# Side-chain replacements in an antibody Fv directed at SpaK

The target is SpaK, an SPI-1 type III secretion system chaperone from Pantoea.

Target sequence: MDIDLAELVRQALLANGCDASVLGNFDSHSTISLEFNTLPDMLLSLHHDQVLIWMRLCEHHLPHIERCAPALITLLMEAAPFAITDQMQISEDDGYTVLKCLVKPAALQDVDAFSNALEAFYVSAEKFLEVLR

Starting Fv, numbered sequentially along each chain: VH: EVQLQESGPSLVKPSQTLSLTCSVTGDSKYAALWSWIRKFPGNKLEYMGYIFLATFPNYHPSLKSRISITRDTSKNQYYLQLNSVTTEDTATYYCASFAFRVWGAGTTVTVSS VL: DIVLTQSPATLSVTPGDSVSLSCRASQSVALKLHWYQQKSHESPRLLIKYAYLQASGIPSRFSGSGSGTDFTLSINSVETEDFGMYFCQQDKKNPTTFGGGTKLEIK

Predicted starting complex, target first:
Amino acid sequence: MDIDLAELVRQALLANGCDASVLGNFDSHSTISLEFNTLPDMLLSLHHDQVLIWMRLCEHHLPHIERCAPALITLLMEAAPFAITDQMQISEDDGYTVLKCLVKPAALQDVDAFSNALEAFYVSAEKFLEVLR
Amino acid sequence: EVQLQESGPSLVKPSQTLSLTCSVTGDSKYAALWSWIRKFPGNKLEYMGYIFLATFPNYHPSLKSRISITRDTSKNQYYLQLNSVTTEDTATYYCASFAFRVWGAGTTVTVSS
Amino acid sequence: DIVLTQSPATLSVTPGDSVSLSCRASQSVALKLHWYQQKSHESPRLLIKYAYLQASGIPSRFSGSGSGTDFTLSINSVETEDFGMYFCQQDKKNPTTFGGGTKLEIK
């Protein structure tokens, strides 16, 4: 099914009373950026006709990841009902530690479902960042 | 650096509405998640709830019927309202964010005739 | 709700002593247990996150251990600025909850 990600994001922000300044990069053919001043940008992209929500948590530094690994694994084992796999993912991408998930089709059905997924991702991202601080 | 400061009345009469303001300074102007916690006499801490962005409050079930948390991004402030207070609502009230890493200074509210 | 039980309620010590404070959860919280210090007339300060990770700027004499239901905050060689209240907090299950606190006081 085709998804107008830009419109879904715009509608979710409007429904939540958001200032336009939260919306950073917003063009029709690239990654949409949500700019929160206390977290890295929350990024939304189309990935094989699915919506990917992702965030660069920090520069990838293996000794730091190893020190935090028990806490990171504890967070990764939490259910993420808005994600297709029911779980968040961490990867190394272009020198960064990246938090990401593919969003379930059910969470894309309407503005309220999508807003709940954004909230859930944000809350999870705060936890991962607190571990890595 | 983010700083949080609570303000509001120190005395509220029973049955009235308690209204508090959290003022935010520093680099958290557009942080999306804000919480309220209170500490009762006797040092019991109670999480009250949070608001995500401007619309999605999440409240402790025991407070759900009388609590409201709202936000004004233009003033970099967010608010707590607690309706129909009783003497059992006497506490020090804190705003907090960032998984409770950052706390305000706290404001003590006494509910008394 | 997950109940966190802290013991002892009060711990009287002499500066230089080493102490352990206990927090027990009514059900497993995995590593999602955090420790806060609150001195008189101050706001709470995060000490230990995720059971074992020191928060930024916290002296090395503070350490945390445990997982699941049993957790310990250790203070090696208590200093005079360490007296005050200590709280544990879990965020494994909503609503997030706090323990009743341990008061660390001078003997």
């Amino acid at each position: 099914m085709d998804i107008d990600l830009a419109e879904l994001v715009r509608q979710a922000l409007l429904a939540n009373g958001c200032d336009a300044s939260v919306l950073g990069n917003f063009d029709s053919h690239s990654t949409i950026s949500l700019e929160f001043n206390t977290l890295p940008d929350m990024l939304l992209s189309l990935h094989h006709d699915q919506v990917l929500i992702w965030m660069r948590l920090c520069e990838h530094h293996l000794p730091h990841i190893e020190r935090c690994a028990p806490a990171l694994i504890t967070l990764l084992m939490e259910a993420a009902p808005f994600a297709i796999t029911d779980q968040m993912q961490i990867s190394e991408d272009d020198g960064y530690t990246v938090l990401k998930c593919l969003v379930k089709p059910a969470a894309l059905q309407d503005v309220d479902a999508f807003s709940n997924a954004l909230e859930a991702f944000y809350v999870s991202a705060e936890k991962f960042l607190e571990v890595l601080r | 650096e983010v700083q949080l400061q609570e303000s509001g009345p120190s005395l509220v009469k029973p049955s009235q509405t308690l209204s508090l303001t959290c003022s935010v300074t520093g680099d958290s102007k557009y942080a999306a998640l804000w919480s309220w916690i209170r500490k009762f006499p006797g040092n019991k801490l109670e999480y009250m709830g949070y608001i995500f962005l401007a619309t999605f409050p999440n409240y402790h079930p025991s407070l759900k019927s009388r609590i409201s948390i709202t936000r004004d991004t233009s003033k970099n402030q967010y608010y707590l309202q607690l309706n129909s207070v009783t003497t059992e609502d006497t506490a020090t009230y804190y705003c907090a964010s960032f998984a409770f890493r950052v706390w305000g200074a706290g404001t003590t509210v006494t509910v008394s005739s | 709700d997950i109940v966190l039980t802290q013991s002892p309620a009060t711990l009287s010590v002499t500066p230089g002593d080493s102490v352990s404070l206990s927090c027990r959860a009514s059900q497993s919280v995995a590593l999602k247990l955090h420790w806060y210090q609150q001195k008189s007339h101050e706001s709470p300060r995060l000490l230990i996150k995720y059971a074992y990770l020191q928060a930024s700027g916290i002296p090395s004499r503070f350490s945390g251990s445990g997982s699941g239901t049993d957790f310990t905050l250790s203070i090696n060689s208590v200093e005079t600025e360490d007296f005050g209240m200590y709280f544990c907090q879990q965020d494994k299950k909503n609503p997030t909850t706090f323990g009743g606190g341990t008061k660390l006081e001078i003997k």

All structures and binding outcomes here come from prediction, and none has been measured.

1. Glutamine in place of heavy Lys29, in CDR-H1, leaves predicted affinity about the same. The lysine only grazes target Asn37, and the glutamine does likewise. With so little contact, the positive charge appears to contribute little. The starting Fv remains the working design.

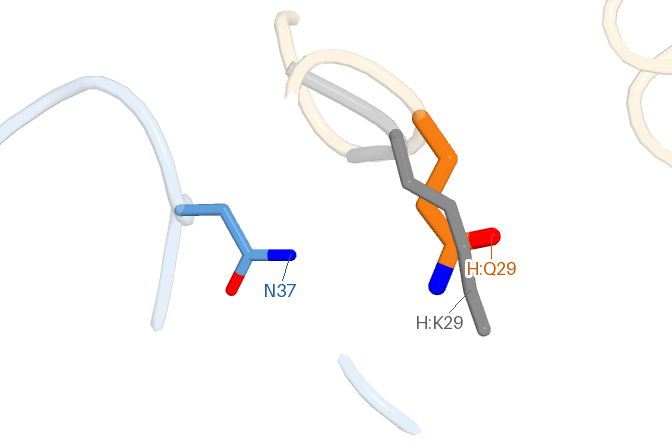
Glutamine (orange) in place of heavy Lys29 (gray), with target Asn37 (blue). Each close-up shows one of several predicted models, with close polar atoms joined by dashes; the discussion ignores those that don't recur across predictions.

2. With isoleucine in place of light Leu53, in CDR-L2, the variant is predicted to bind worse. Leucine lightly brushes target Arg67, Ala71 and Val131, while isoleucine brushes only Ala71 and Val131. The side chains are equal in size and similarly hydrophobic, but isoleucine branches closer to the backbone, so shape may matter here. Contacts this faint do not fully explain the loss. Leucine stays.

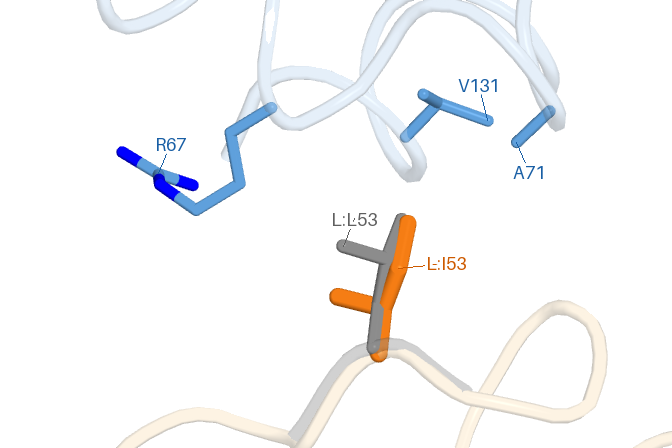
Isoleucine in place of light Leu53, with target Arg67, Ala71 and Val131.

3. Tyrosine in place of light Ala30, in CDR-L1, is predicted to be harmless, though no better. Alanine scarcely reaches target Thr74, whereas the aromatic ring rests against it. Elsewhere, heavy Asp27 meets target Asn37, light Leu53 meets target Cys68, and light Lys32 no longer lies close to the like charge of target Lys127. These apparent gains bring no net benefit, and the working design keeps alanine.

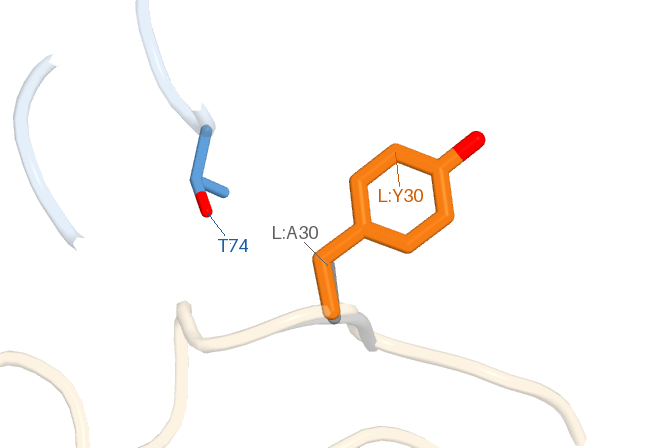
Tyrosine in place of light Ala30, with target Thr74.

4. Tryptophan replaces heavy Phe98, in CDR-H3, and predicted affinity falls. Phenylalanine makes only glancing contact with target Glu126, while the larger indole lies against both Glu126 and Thr38. The added contact does not account for a loss, although one possibility is that the loop accommodates the bigger ring poorly. Phenylalanine is retained.

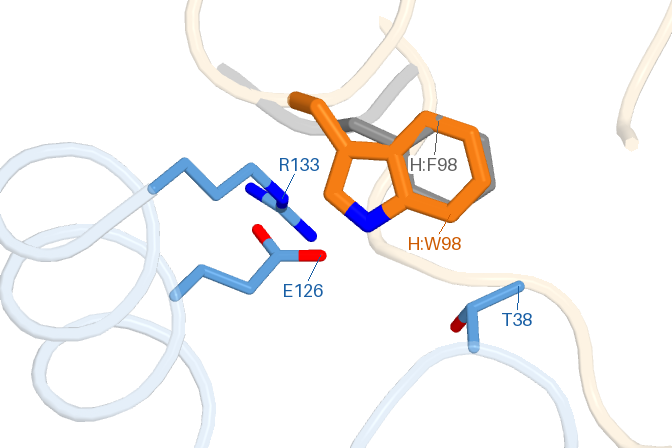
Tryptophan in place of heavy Phe98, with target Thr38, Glu126 and Arg133.

5. Glutamate in place of heavy Ala99, also in CDR-H3, is predicted to be helpful. Alanine hardly reaches target Glu126, but the longer side chain packs against Glu126 and Glu130, and light Leu53 settles against target Cys68. An acid would ordinarily be repelled by acidic neighbors, so these contacts offer no electrostatic explanation. The benefit may come from filling space along the target helix, where Lys127 could temper the negative charge. This variant becomes the working design.

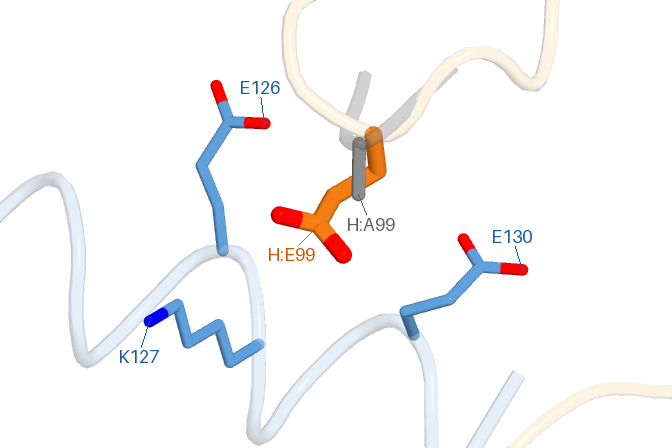
Glutamate in place of heavy Ala99, with target Glu126, Lys127 and Glu130.

6. A variant with tyrosine in place of light Leu53 is far less likely to bind, by the model. In the working design, leucine nestles against target Cys68 and Val131. With tyrosine, the complex cannot be placed with confidence, so no new contacts can be assigned. Taken with the isoleucine result, this suggests a site that suits the shape of leucine and tolerates neither earlier branching nor a long, rigid ring. The replacement is dropped.

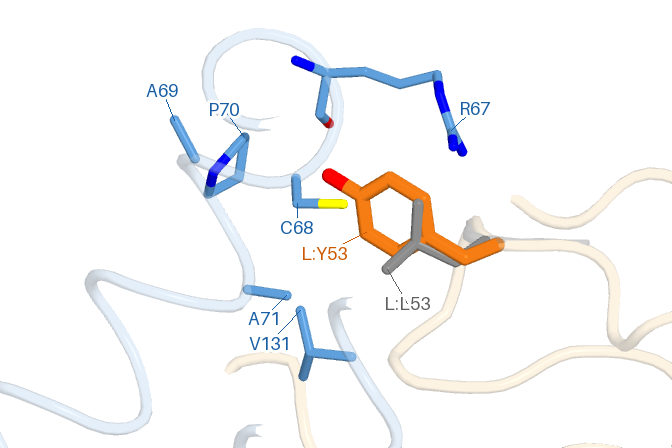
Tyrosine in place of light Leu53, laid onto the earlier design's pose, with target Arg67 through Ala71 and Val131.

7. Glycine in place of light Leu31, in CDR-L1, is predicted to be harmful. Leucine covers target Pro70, whereas glycine leaves only a faint contact with target Thr74. Light Leu53 also loses its packing against target Cys68. A proline ring is a good partner for an aliphatic side chain, and the loss probably reflects uncovering it, perhaps together with a more flexible loop. The working design keeps Leu31.

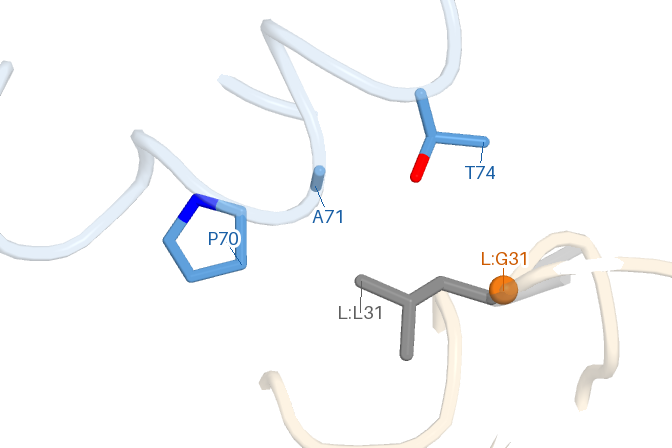
Glycine in place of light Leu31, with target Pro70, Ala71 and Thr74.

8. Predicted affinity holds about steady with glycine in place of heavy Thr55, in CDR-H2. Threonine hydrogen-bonds to the backbone of target Ala15 and to Asn16, against which it also packs. Glycine merely skims Asn16. Meanwhile, heavy Phe98 trades target Val123 for Thr38, and heavy Glu99 comes close to the like charge of target Glu126. The threonine's hydrogen bonds seem dispensable, perhaps because water can satisfy the same groups. With nothing gained, Thr55 stays.

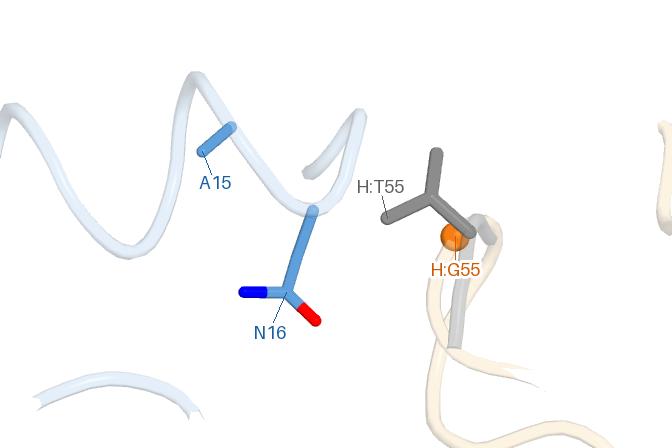
Glycine in place of heavy Thr55, with target Ala15 and Asn16.

9. Glycine in place of heavy Ser28, in CDR-H1, is predicted to be neutral. Serine lies just within reach of target Asn37 and Thr38, and glycine keeps only the slight contact with Thr38. Heavy Thr55 loses its hydrogen bond to target Asn16, and heavy Glu99 approaches target Glu126, with no evident net cost. Like heavy position 29, this one appears peripheral. The working design is unchanged.

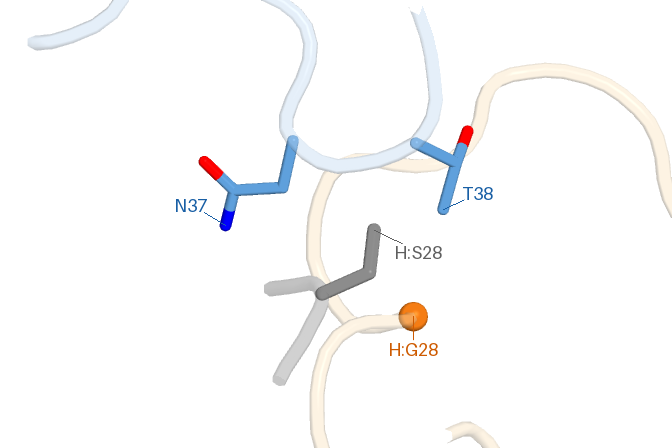
Glycine in place of heavy Ser28, with target Asn37 and Thr38.

10. When arginine takes the place of heavy Phe56, in CDR-H2, predicted affinity rises. Phenylalanine rests on target Asn16 and Ser115. Arginine preserves that packing, extends it to Asn116, hydrogen-bonds to Asn116 and forms salt bridges with Asp112 and Glu119. This polar, acidic patch plausibly prefers a long cation, whose guanidinium group can engage several partners at once, to a nonpolar ring. Farther away, light Asp91 gains a salt bridge with target Lys127, heavy Phe98 shifts from target Val123 to Thr38, and heavy Glu99 nears target Glu126. Arg56 joins Glu99 in the working design.

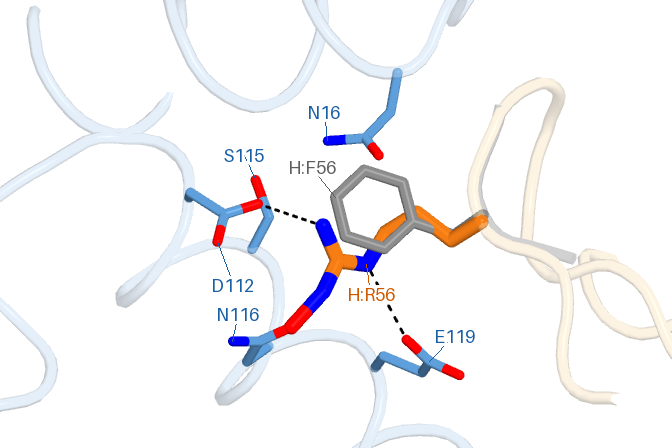
Arginine in place of heavy Phe56, with target Asn16, Asp112, Ser115, Asn116 and Glu119.

11. Methionine in place of light Lys32, in CDR-L1, gives a variant that is predicted to bind better. Lysine packs against target Thr74 and forms a salt bridge with Glu78, but it also sits near the positive charge of Lys127. Methionine gives up the salt bridge and fits against all of these residues, as well as Leu75. Relief of repulsion and added nonpolar contact probably outweigh the lost ion pair. On the heavy chain, Ala31 now meets target Thr38, Phe98 leaves Thr38 for Val123 and Glu126, and Glu99 loses its close charge encounter with Glu126. Met32 is carried forward.

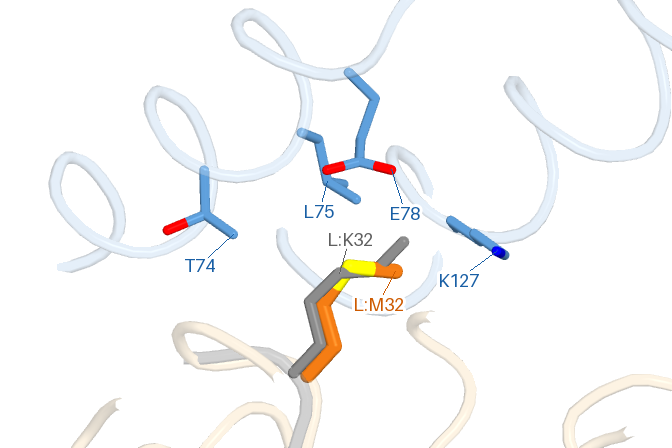
Methionine in place of light Lys32, with target Thr74, Leu75, Glu78 and Lys127.

12. Serine in place of heavy Ala54, in CDR-H2, makes little difference to predicted affinity. Both residues form a backbone-to-backbone hydrogen bond with target Asn16, but only alanine packs against target Gly17. The main chain seems to supply the useful interaction, which either small residue can provide. Alanine remains.

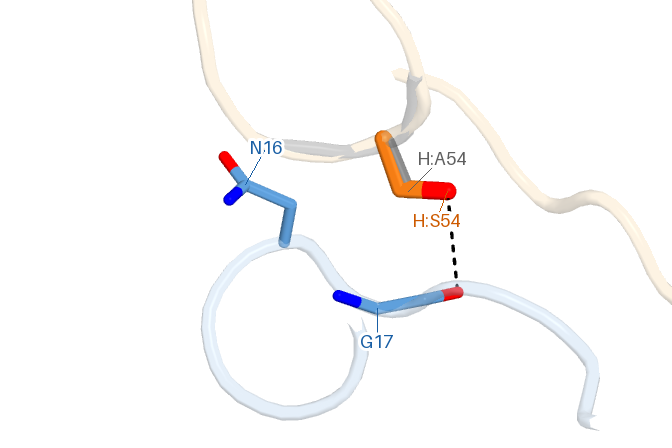
Serine in place of heavy Ala54, with target Asn16 and Gly17.

13. With tryptophan in place of heavy Arg101, in CDR-H3, the Fv is less likely to bind, by the model. Arginine forms a salt bridge with target Glu130 and lies against Arg133 despite their like charges. Tryptophan finds no stable contact with the target. Its neighbors rearrange: heavy Glu99 packs against and hydrogen-bonds to target Tyr122, and heavy Phe100 reaches target Thr38, while heavy Ala31 and Phe98 lose their packing. The missing salt bridge and the disturbed loop are both plausible causes. The working design keeps arginine.

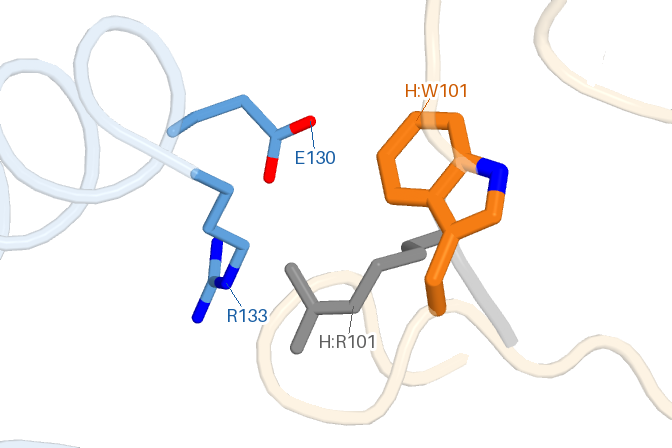
Tryptophan in place of heavy Arg101, with target Glu130 and Arg133.

14. Leucine in place of heavy Ala31, in CDR-H1, is predicted to bind about as well as the working design. Either side chain rests on target Thr38, so the extra bulk finds no new partner. Heavy Arg101 gains packing against target Glu130, but light Lys49 loses its salt bridge to that residue, heavy Leu33 leaves target Val123, and heavy Glu99 draws near target Glu126. These shifts may roughly cancel, and the replacement is not adopted.

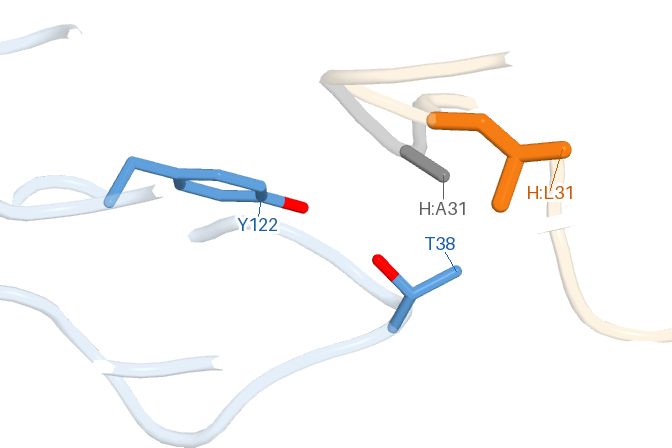
Leucine in place of heavy Ala31, with target Thr38 and Tyr122.

The best design overall carries heavy Glu99, heavy Arg56 and light Met32. It is predicted to bind far better than the starting Fv, and its interface is modelled with confidence.

Final Fv: VH: EVQLQESGPSLVKPSQTLSLTCSVTGDSKYAALWSWIRKFPGNKLEYMGYIFLATRPNYHPSLKSRISITRDTSKNQYYLQLNSVTTEDTATYYCASFEFRVWGAGTTVTVSS VL: DIVLTQSPATLSVTPGDSVSLSCRASQSVALMLHWYQQKSHESPRLLIKYAYLQASGIPSRFSGSGSGTDFTLSINSVETEDFGMYFCQQDKKNPTTFGGGTKLEIK

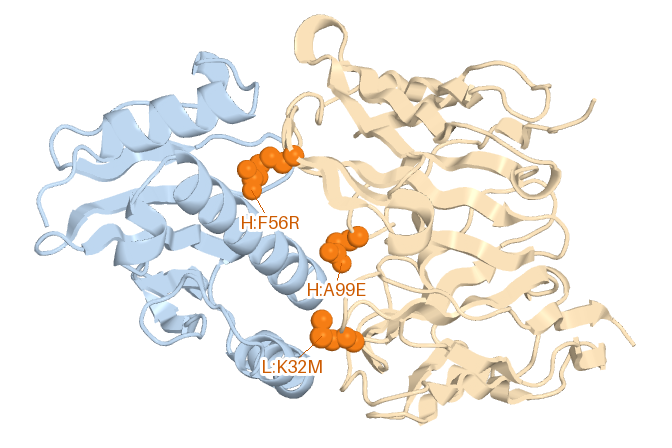
The whole final complex, with the target in pale blue, the Fv in pale orange and the side chains that differ from the start as orange spheres.

The predictions favor a binder that matches its chemistry to each patch of SpaK. Positive side chains suit the acidic sites: arginine at heavy 56 for target Asp112 and Glu119, and arginine at heavy 101, accompanied by light Lys49, for target Glu130. Flexible nonpolar side chains suit the region around target Cys68 to Leu75, with leucine at light 53 and light 31, and methionine at light 32 spanning to target Lys127. At heavy 99, glutamate is favored over alanine and ends up against target Glu126 and Lys127, though the reason is uncertain.

Other contacts persist from the start but are not tested by replacement. Heavy Ala32, Leu33 and Phe52 surround target Tyr122, heavy Tyr50 hydrogen-bonds to target Glu119, and light Tyr50 and Tyr52 combine packing on target Ala71 with hydrogen bonds to the target backbone. Heavy 28, 29, 31, 54 and 55 and light 30 tolerate the replacements tried, without gain.

The predictions argue against tryptophan at heavy 98 or 101, glycine at light 31, and isoleucine or especially tyrosine at light 53. They also caution against judging a side chain by added contact alone, or keeping a salt bridge that places its charge beside a like one when a neutral side chain fits the site better.